# Mutating a minibinder against an Alcaligenaceae HEPN domain protein

Target, a HEPN domain-containing protein from Alcaligenaceae: MQAWLRDSVGKLNDSGLAQATISTRLSAAYDAIFSGALALINAQGYRVDASEGHHKIAIEILASSLGYTEIQHEELQVVRESRNQRYDGRPPSELQVKEAREWAQRTLQDVCHWFEKRHPDLLKK

Starting binder, 94 residues: SLNLNKPLESFFDKVDEAEPTQYEPMLIKLIMAMLLMAMADKIEENGGKITLEEYREIKKKMVEKVKGEKGLSPEVKQALLDHLDEVEEEVKNQ

Co-folded model of the target and the binder:
Amino acid sequence: MQAWLRDSVGKLNDSGLAQATISTRLSAAYDAIFSGALALINAQGYRVDASEGHHKIAIEILASSLGYTEIQHEELQVVRESRNQRYDGRPPSELQVKEAREWAQRTLQDVCHWFEKRHPDLLKK
Amino acid sequence: SLNLNKPLESFFDKVDEAEPTQYEPMLIKLIMAMLLMAMADKIEENGGKITLEEYREIKKKMVEKVKGEKGLSPEVKQALLDHLDEVEEEVKNQ
């Protein structure tokens, strides 16, 4: 259990606090959003393959589970797609990074609230 | 420069000792991501540094989040609160 957590937090620490490129900062924000989606999926009893084809579906489940509007869901999918812009060779903008981080903070807070309200038995050891 | 490797090693040792529940590792990741992104925003704005005042503002919000998170056991909450203190020491010494 702890090995994946150490690796995940360590990579985020390296990318967020070292001299990270703008593309790395965008990817870290998106990875945080995706981690929230995986948390919700796993808590609902499903296992998610980490293949690229499942990212869009994971974001759909995140938005649905948190009760987001269609517009909010579409904005999250834009963040996912901005991660894929590396194929045209253009780095993301500072605005795209800022918006991705705002969505990361919002979704992470909302996922934490979701666990608080729906899974109190997670407090038991 | 700011190096969090030592605090992270101590933190994960405390988490291992706390024997977290099935879902606590995911909550721990979410909270750590919130911390690291808030710090990264300030480091980027300041050209590679974060001030102690900026960190203390982040810490205050993170303490409130950790204390209010019912999905975390008391032992994991304490490990997170201790980590926030250890990061503050690294910021003082950056």

The site was mostly helical, with hydrophobic target residues such as Trp4, Leu108, Val111 and Phe115 alongside charged ones such as Arg6, Arg25 and Arg101. The binder's second helix supplied most of the contacts. Nothing was assayed; all structures and binding effects are model predictions.

## Met37Arg

Binder Met37 rested against target Ala29 and Ala104. With arginine there, predicted association was strongly disfavored relative to the starting design. No reliable pose emerged. A positive charge probably suited neither the alanines nor nearby target Arg101.

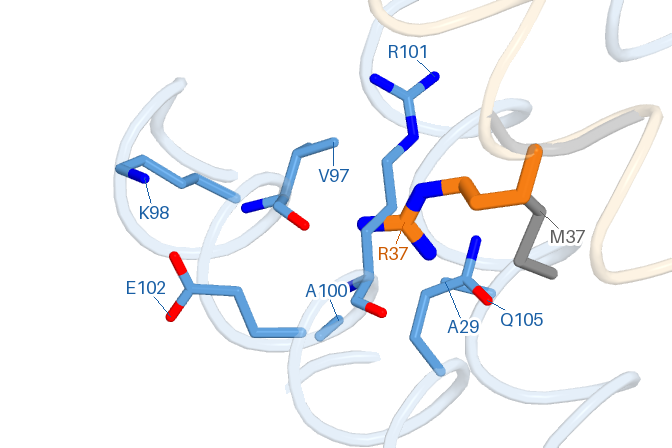
Met37Arg on the earlier pose near target Ala29 and Arg101, with the old side chain gray, the new one orange and target residues blue. These views use one predicted model apiece and draw its polar contacts as dashes; a bond that most other predictions lack is treated as absent in the text.

## Leu4Tyr, Tyr23Lys and Leu72Phe

Binder Leu4 touched target Leu17, Tyr23 lay against target Ala43, Phe115 and Leu122, and Leu72 had no stable contact. The computed effect was very unfavorable, and the binder's placement was uncertain. Losing the aromatic ring from a hydrophobic patch may have hurt, though no mutation was isolated.

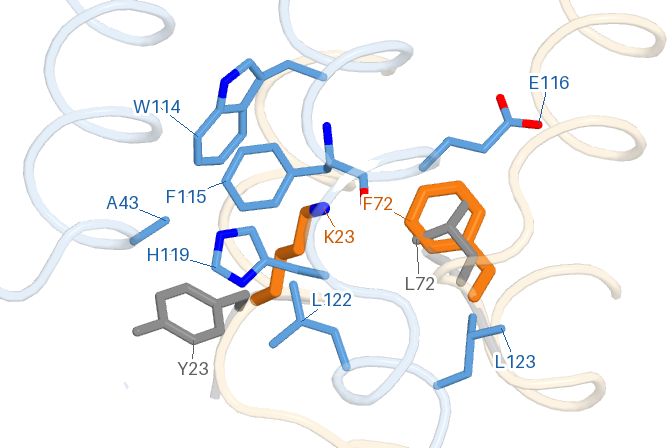
Tyr23Lys and Leu72Phe on the earlier pose, with target Ala43, Phe115 and Leu122.

## Glu19Asp, Lys65Arg and Glu69Met

Binder Glu19 and Lys65 grazed target Lys125 and Gln109, respectively, while Glu69 touched target Cys112 near the like-charged Glu116. With these mutations introduced, predicted affinity fell sharply. No dependable pose formed, and the old contacts offered little explanation.

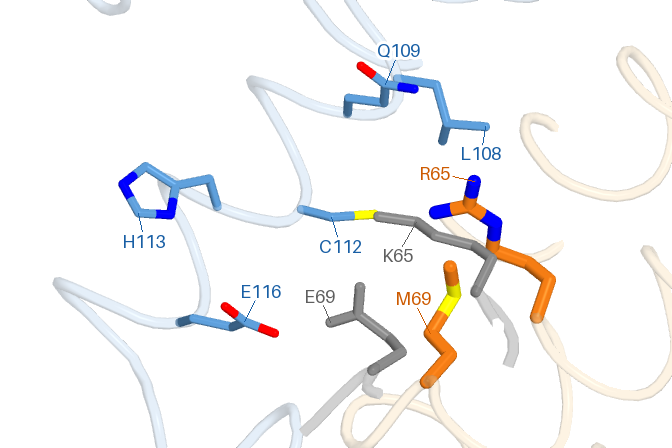
Glu69Met and Lys65Arg beside target Gln109, Cys112 and Glu116.

## Leu30Phe, Lys70Asn and Gly71Asp

Binder Leu30 nestled among target Ser35, Leu108, Val111 and Cys112. Lys70 formed a salt bridge with target Glu116, and Gly71 brushed target Leu123. In the model, this mutant bound less tightly. Its pose was unresolved; crowding by phenylalanine and loss of the bridge were both plausible causes.

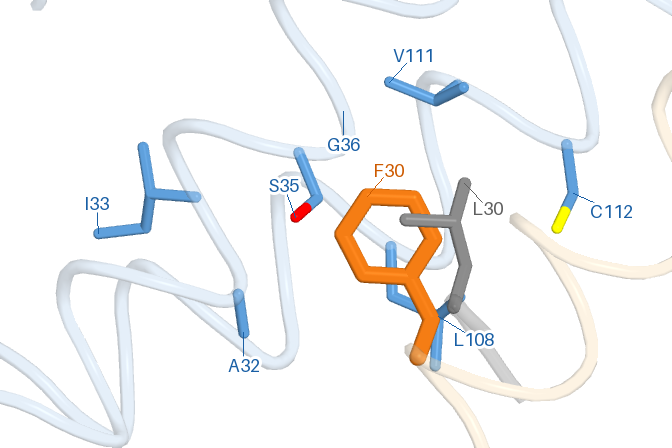
Leu30Phe among target Ser35, Leu108, Val111 and Cys112.

## Leu30His

The same binder leucine, beside target Leu108 and Val111, was now changed alone. The histidine mutant was predicted to be a much weaker binder and had no trustworthy pose. Like phenylalanine, histidine brings a rigid ring, which may not have fitted, and its polarity probably added a burial cost.

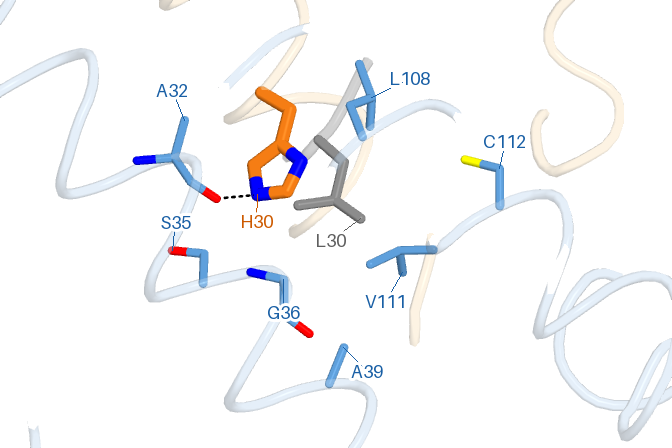
Leu30His with target Ser35, Leu108 and Val111.

## Glu24Val

Binder Glu24, in the second helix, only skimmed target Lys125. The predicted binding call was a large loss, with no convincing placement. So marginal a contact did not explain it, although valine's poorer helix propensity might have contributed.

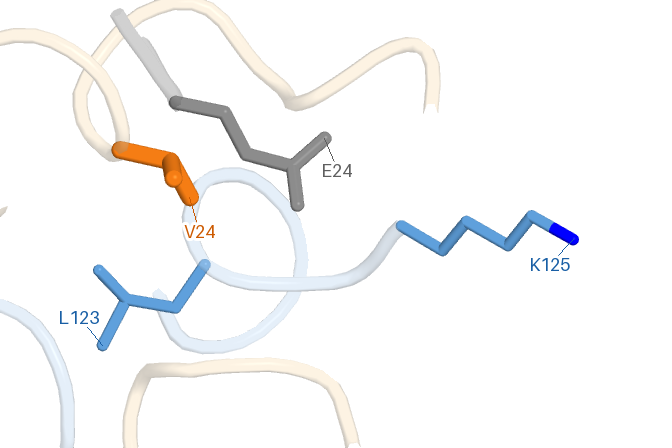
Glu24Val near target Leu123 and Lys125.

## Leu8Met, Asp16Thr and Leu36Pro

Binder Leu8 touched target Asn13, Asp16 paired with target Arg6, and Leu36 covered target Leu12, Asn13 and Leu17. Modelled association was disfavored relative to the starting design, and the pose was uncertain. Proline may have disrupted the main binding helix, but the charge pair was removed too.

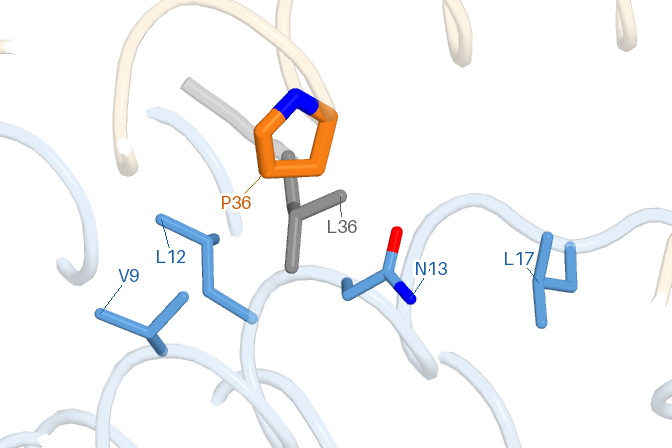
Leu36Pro facing target Leu12, Asn13 and Leu17.

## Pro25Gly

Binder Pro25, early in the second helix, sat against target Met1 and Trp4. The computed effect was strongly unfavorable, without a reliable pose. Glycine presumably gave up both the packing against tryptophan and proline's backbone rigidity.

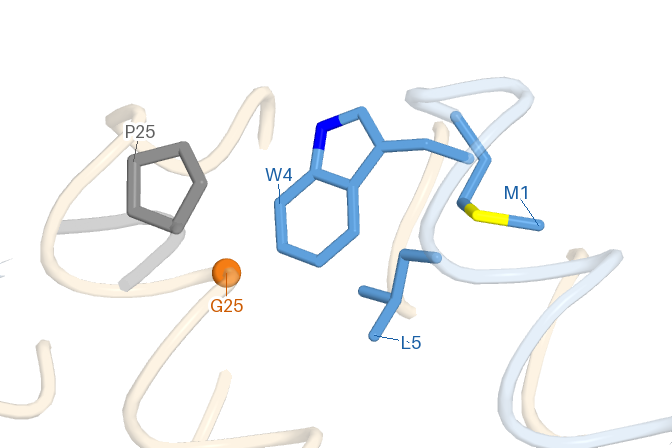
Pro25Gly beside target Met1 and Trp4.

## Asn5Asp, Leu30Val and Glu69Gln

Binder Asn5 grazed target Asn13, Leu30 occupied the pocket by target Leu108 and Val111, and Glu69 lay near target Glu116. With these mutations introduced, predicted affinity rose substantially. All three were carried forward as the best design so far.

Val30 kept the Leu108 and Val111 contacts, Gln69 hydrogen-bonded to the backbone of target Cys112, and binder Lys29 gained a salt bridge to target Asp31. A smaller pocket residue and relief of repulsion at position 69 may have outweighed placing Asp5 near target Asp14, but their contributions could not be separated.

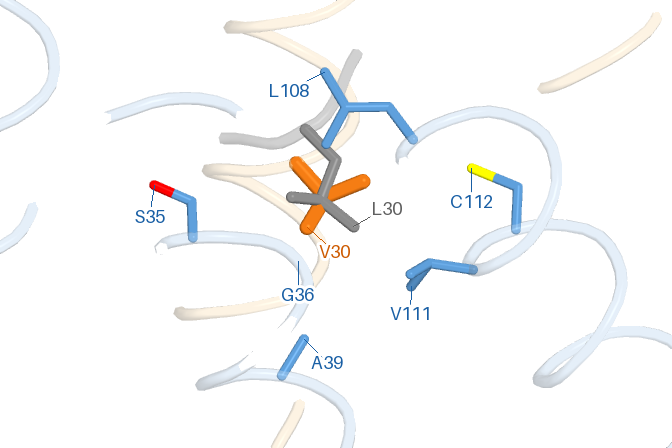
Leu30Val with target Leu108, Val111 and Cys112.

## Met26Asp

In that design, binder Met26 contacted target Trp4, Leu38, Ala39 and Asn42. The mutant was predicted to bind more tightly and became the best design so far. Asp26 kept the Ala39 contact and hydrogen-bonded to Asn42, while binder Ala18 regained a backbone hydrogen bond to target Lys125. A short polar side chain apparently suited the asparagine well enough to offset the lost hydrophobic packing.

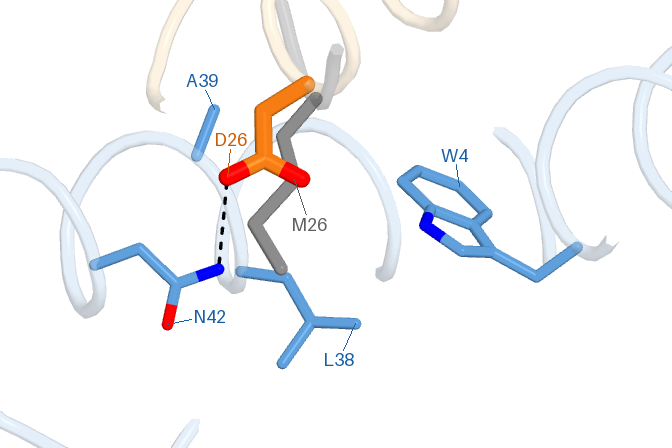
Met26Asp among target Trp4, Leu38, Ala39 and Asn42.

## Tyr23Trp, Leu27Phe and Leu36Tyr

Binder Tyr23 now touched target Asn42, Ala43 and Leu122, Leu27 met target Phe115, and Leu36 met target Leu12 and Asn13. This mutant was a weaker predicted binder than the best design so far.

Trp23 moved to target Phe115 and Pro120, Phe27 stayed on Phe115, and Tyr36 traded Leu12 for target Leu17. Binder Asp16 lost its bridge to target Arg6. Together, the larger rings may have unsettled the fit.

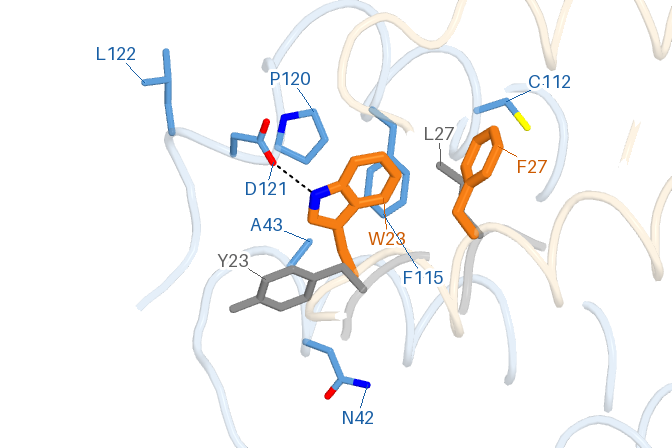
Tyr23Trp and Leu27Phe near target Phe115, Pro120 and Leu122.

## Leu4Met, Asp26Gln and Ala33Phe

Binder Leu4 touched target Asn13 and Leu17, Asp26 bonded to target Asn42, and Ala33 sat against target Ala32. The computed binding call was a large loss.

The pose shifted, Met4 and Gln26 held no lasting contacts, and Phe33 reached target Leu108. A bulky ring where two alanines had met may have displaced the helix, though the other mutations could share responsibility.

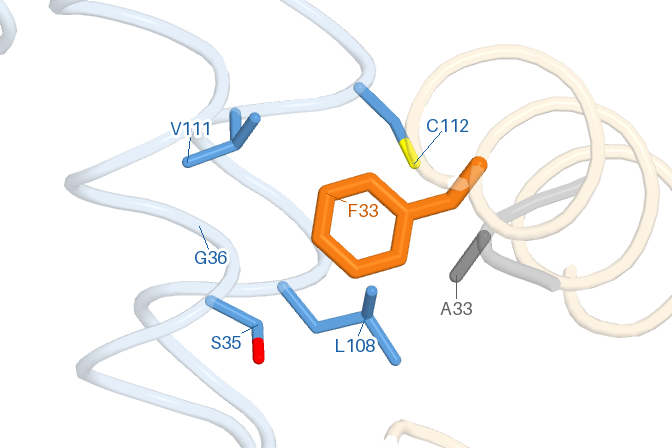
Ala33Phe near target Leu108 and Val111, with the old binder laid onto the new pose.

## Thr21Ser, Tyr23Lys and Asp26Ala

Binder Thr21 touched target Leu123 and Lys125, Tyr23 leaned on target Ala43 and Leu122, and Asp26 bonded to target Asn42. Predicted association was heavily disfavored against the best design so far, with no settled pose. Lys23 again accompanied a loss, but alanine also could not supply the hydrogen bond.

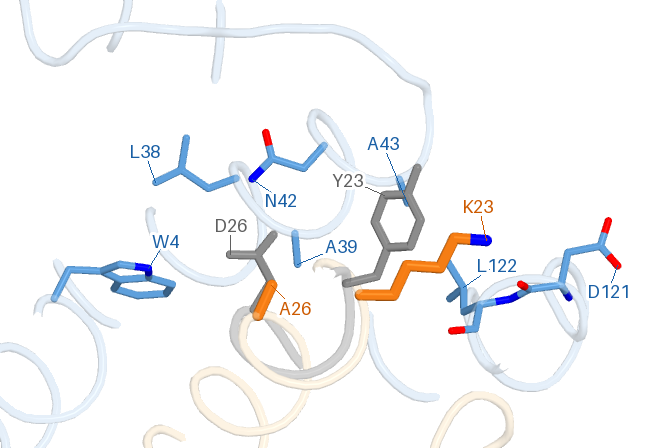
Tyr23Lys and Asp26Ala on the earlier pose, with target Asn42, Ala43 and Leu122.

## Phe12Glu, Leu36Glu and Asp41Pro

Binder Phe12 covered target Met1, Leu5, Arg6 and Val9, and Leu36 touched target Leu12 and Asn13. Asp41 formed a salt bridge to target Arg101 and a hydrogen bond to target Gln105. The modelled effect was very unfavorable, with no credible pose. Charges on hydrophobic surfaces and a proline within the helix were all likely liabilities.

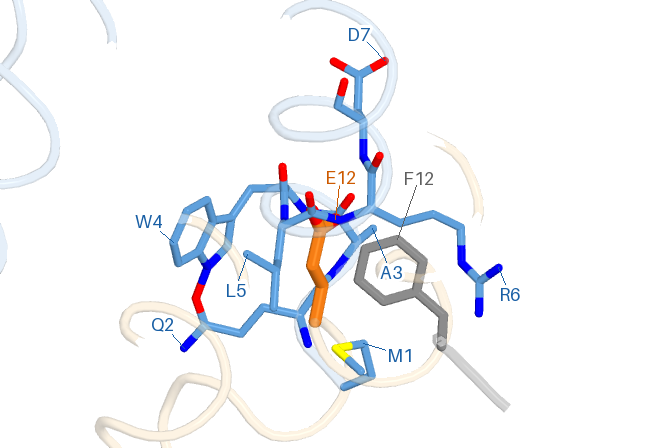
Phe12Glu on the earlier pose, near target Met1, Leu5 and Arg6.

## Val30Leu, Ala40Ile and His83Phe

Binder Val30 touched target Leu108 and Val111, Ala40 lay against target Gly16, and His83 had no regular partner. With these mutations introduced, predicted affinity fell steeply.

The pose shifted: Leu30 added target Cys112, Ile40 met target Leu12 instead, and Phe83 stayed unengaged. Extra bulk at position 30, position 40 or both probably prevented close seating.

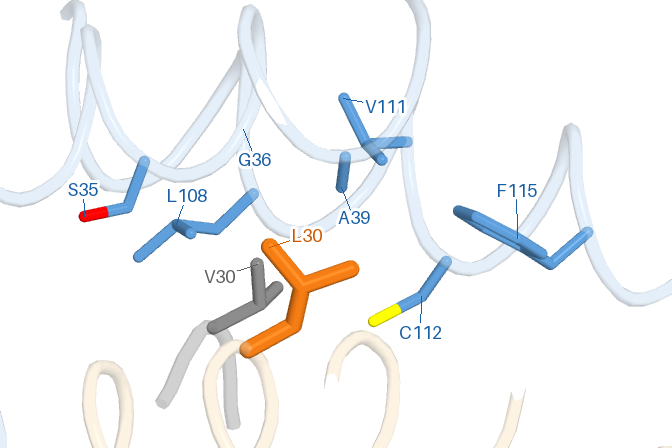
Val30Leu with target Leu108, Val111 and Cys112.

## Met34Glu

Binder Met34 lay across target Leu108, Gln109 and Cys112. The model had this mutant binding far less tightly than the best design so far. Glu34 retained only a glancing contact with Leu108, suggesting that a carboxylate was a poor substitute for methionine on this largely nonpolar surface.

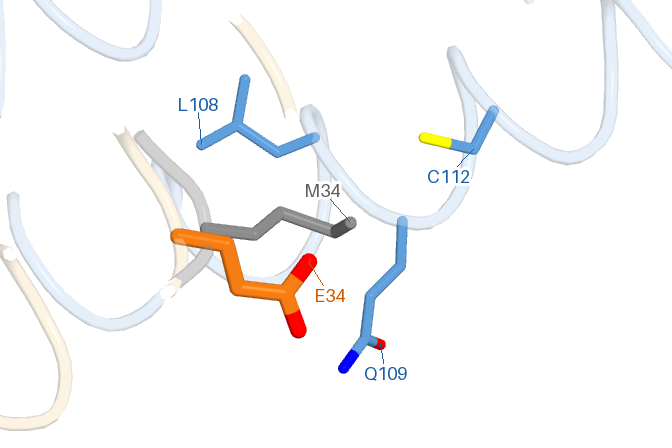
Met34Glu beside target Leu108, Gln109 and Cys112.

## The final design and what the target wants

The best design overall carried Asn5Asp, Met26Asp, Leu30Val and Glu69Gln. It had a confidently modelled interface and was predicted to bind far better than the start.

Final binder: SLNLDKPLESFFDKVDEAEPTQYEPDLIKVIMAMLLMAMADKIEENGGKITLEEYREIKKKMVEKVKGQKGLSPEVKQALLDHLDEVEEEVKNQ

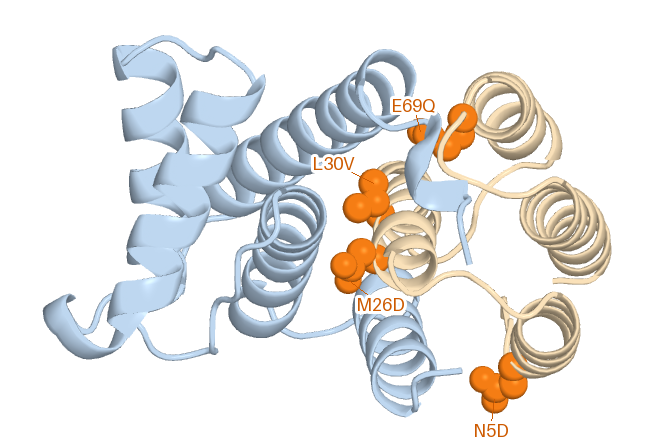
The final complex, with the target pale blue, the binder pale orange and side chains differing from the start as orange spheres.

The predictions favor a closely seated second helix with modest nonpolar side chains. Single mutations support keeping binder Pro25 against target Trp4, Met34 against target Leu108 and Met37 against target Ala29 and Ala104. They also support Asp26 as a partner for target Asn42 and, for unclear reasons, Glu24.

Less directly, the combined mutants favor valine at binder position 30, alanines at 33 and 40, hydrophobic Phe12, Tyr23 and Leu36, and neutral Gln69. The final model also pairs binder Asp16 with target Arg6, Lys29 with target Asp31, and Asp41 and Glu44 with target Arg101. The predictions argue against charges at 34 and 37, rings at 30, extra bulk where the helices meet closely, and new prolines within the binding helix.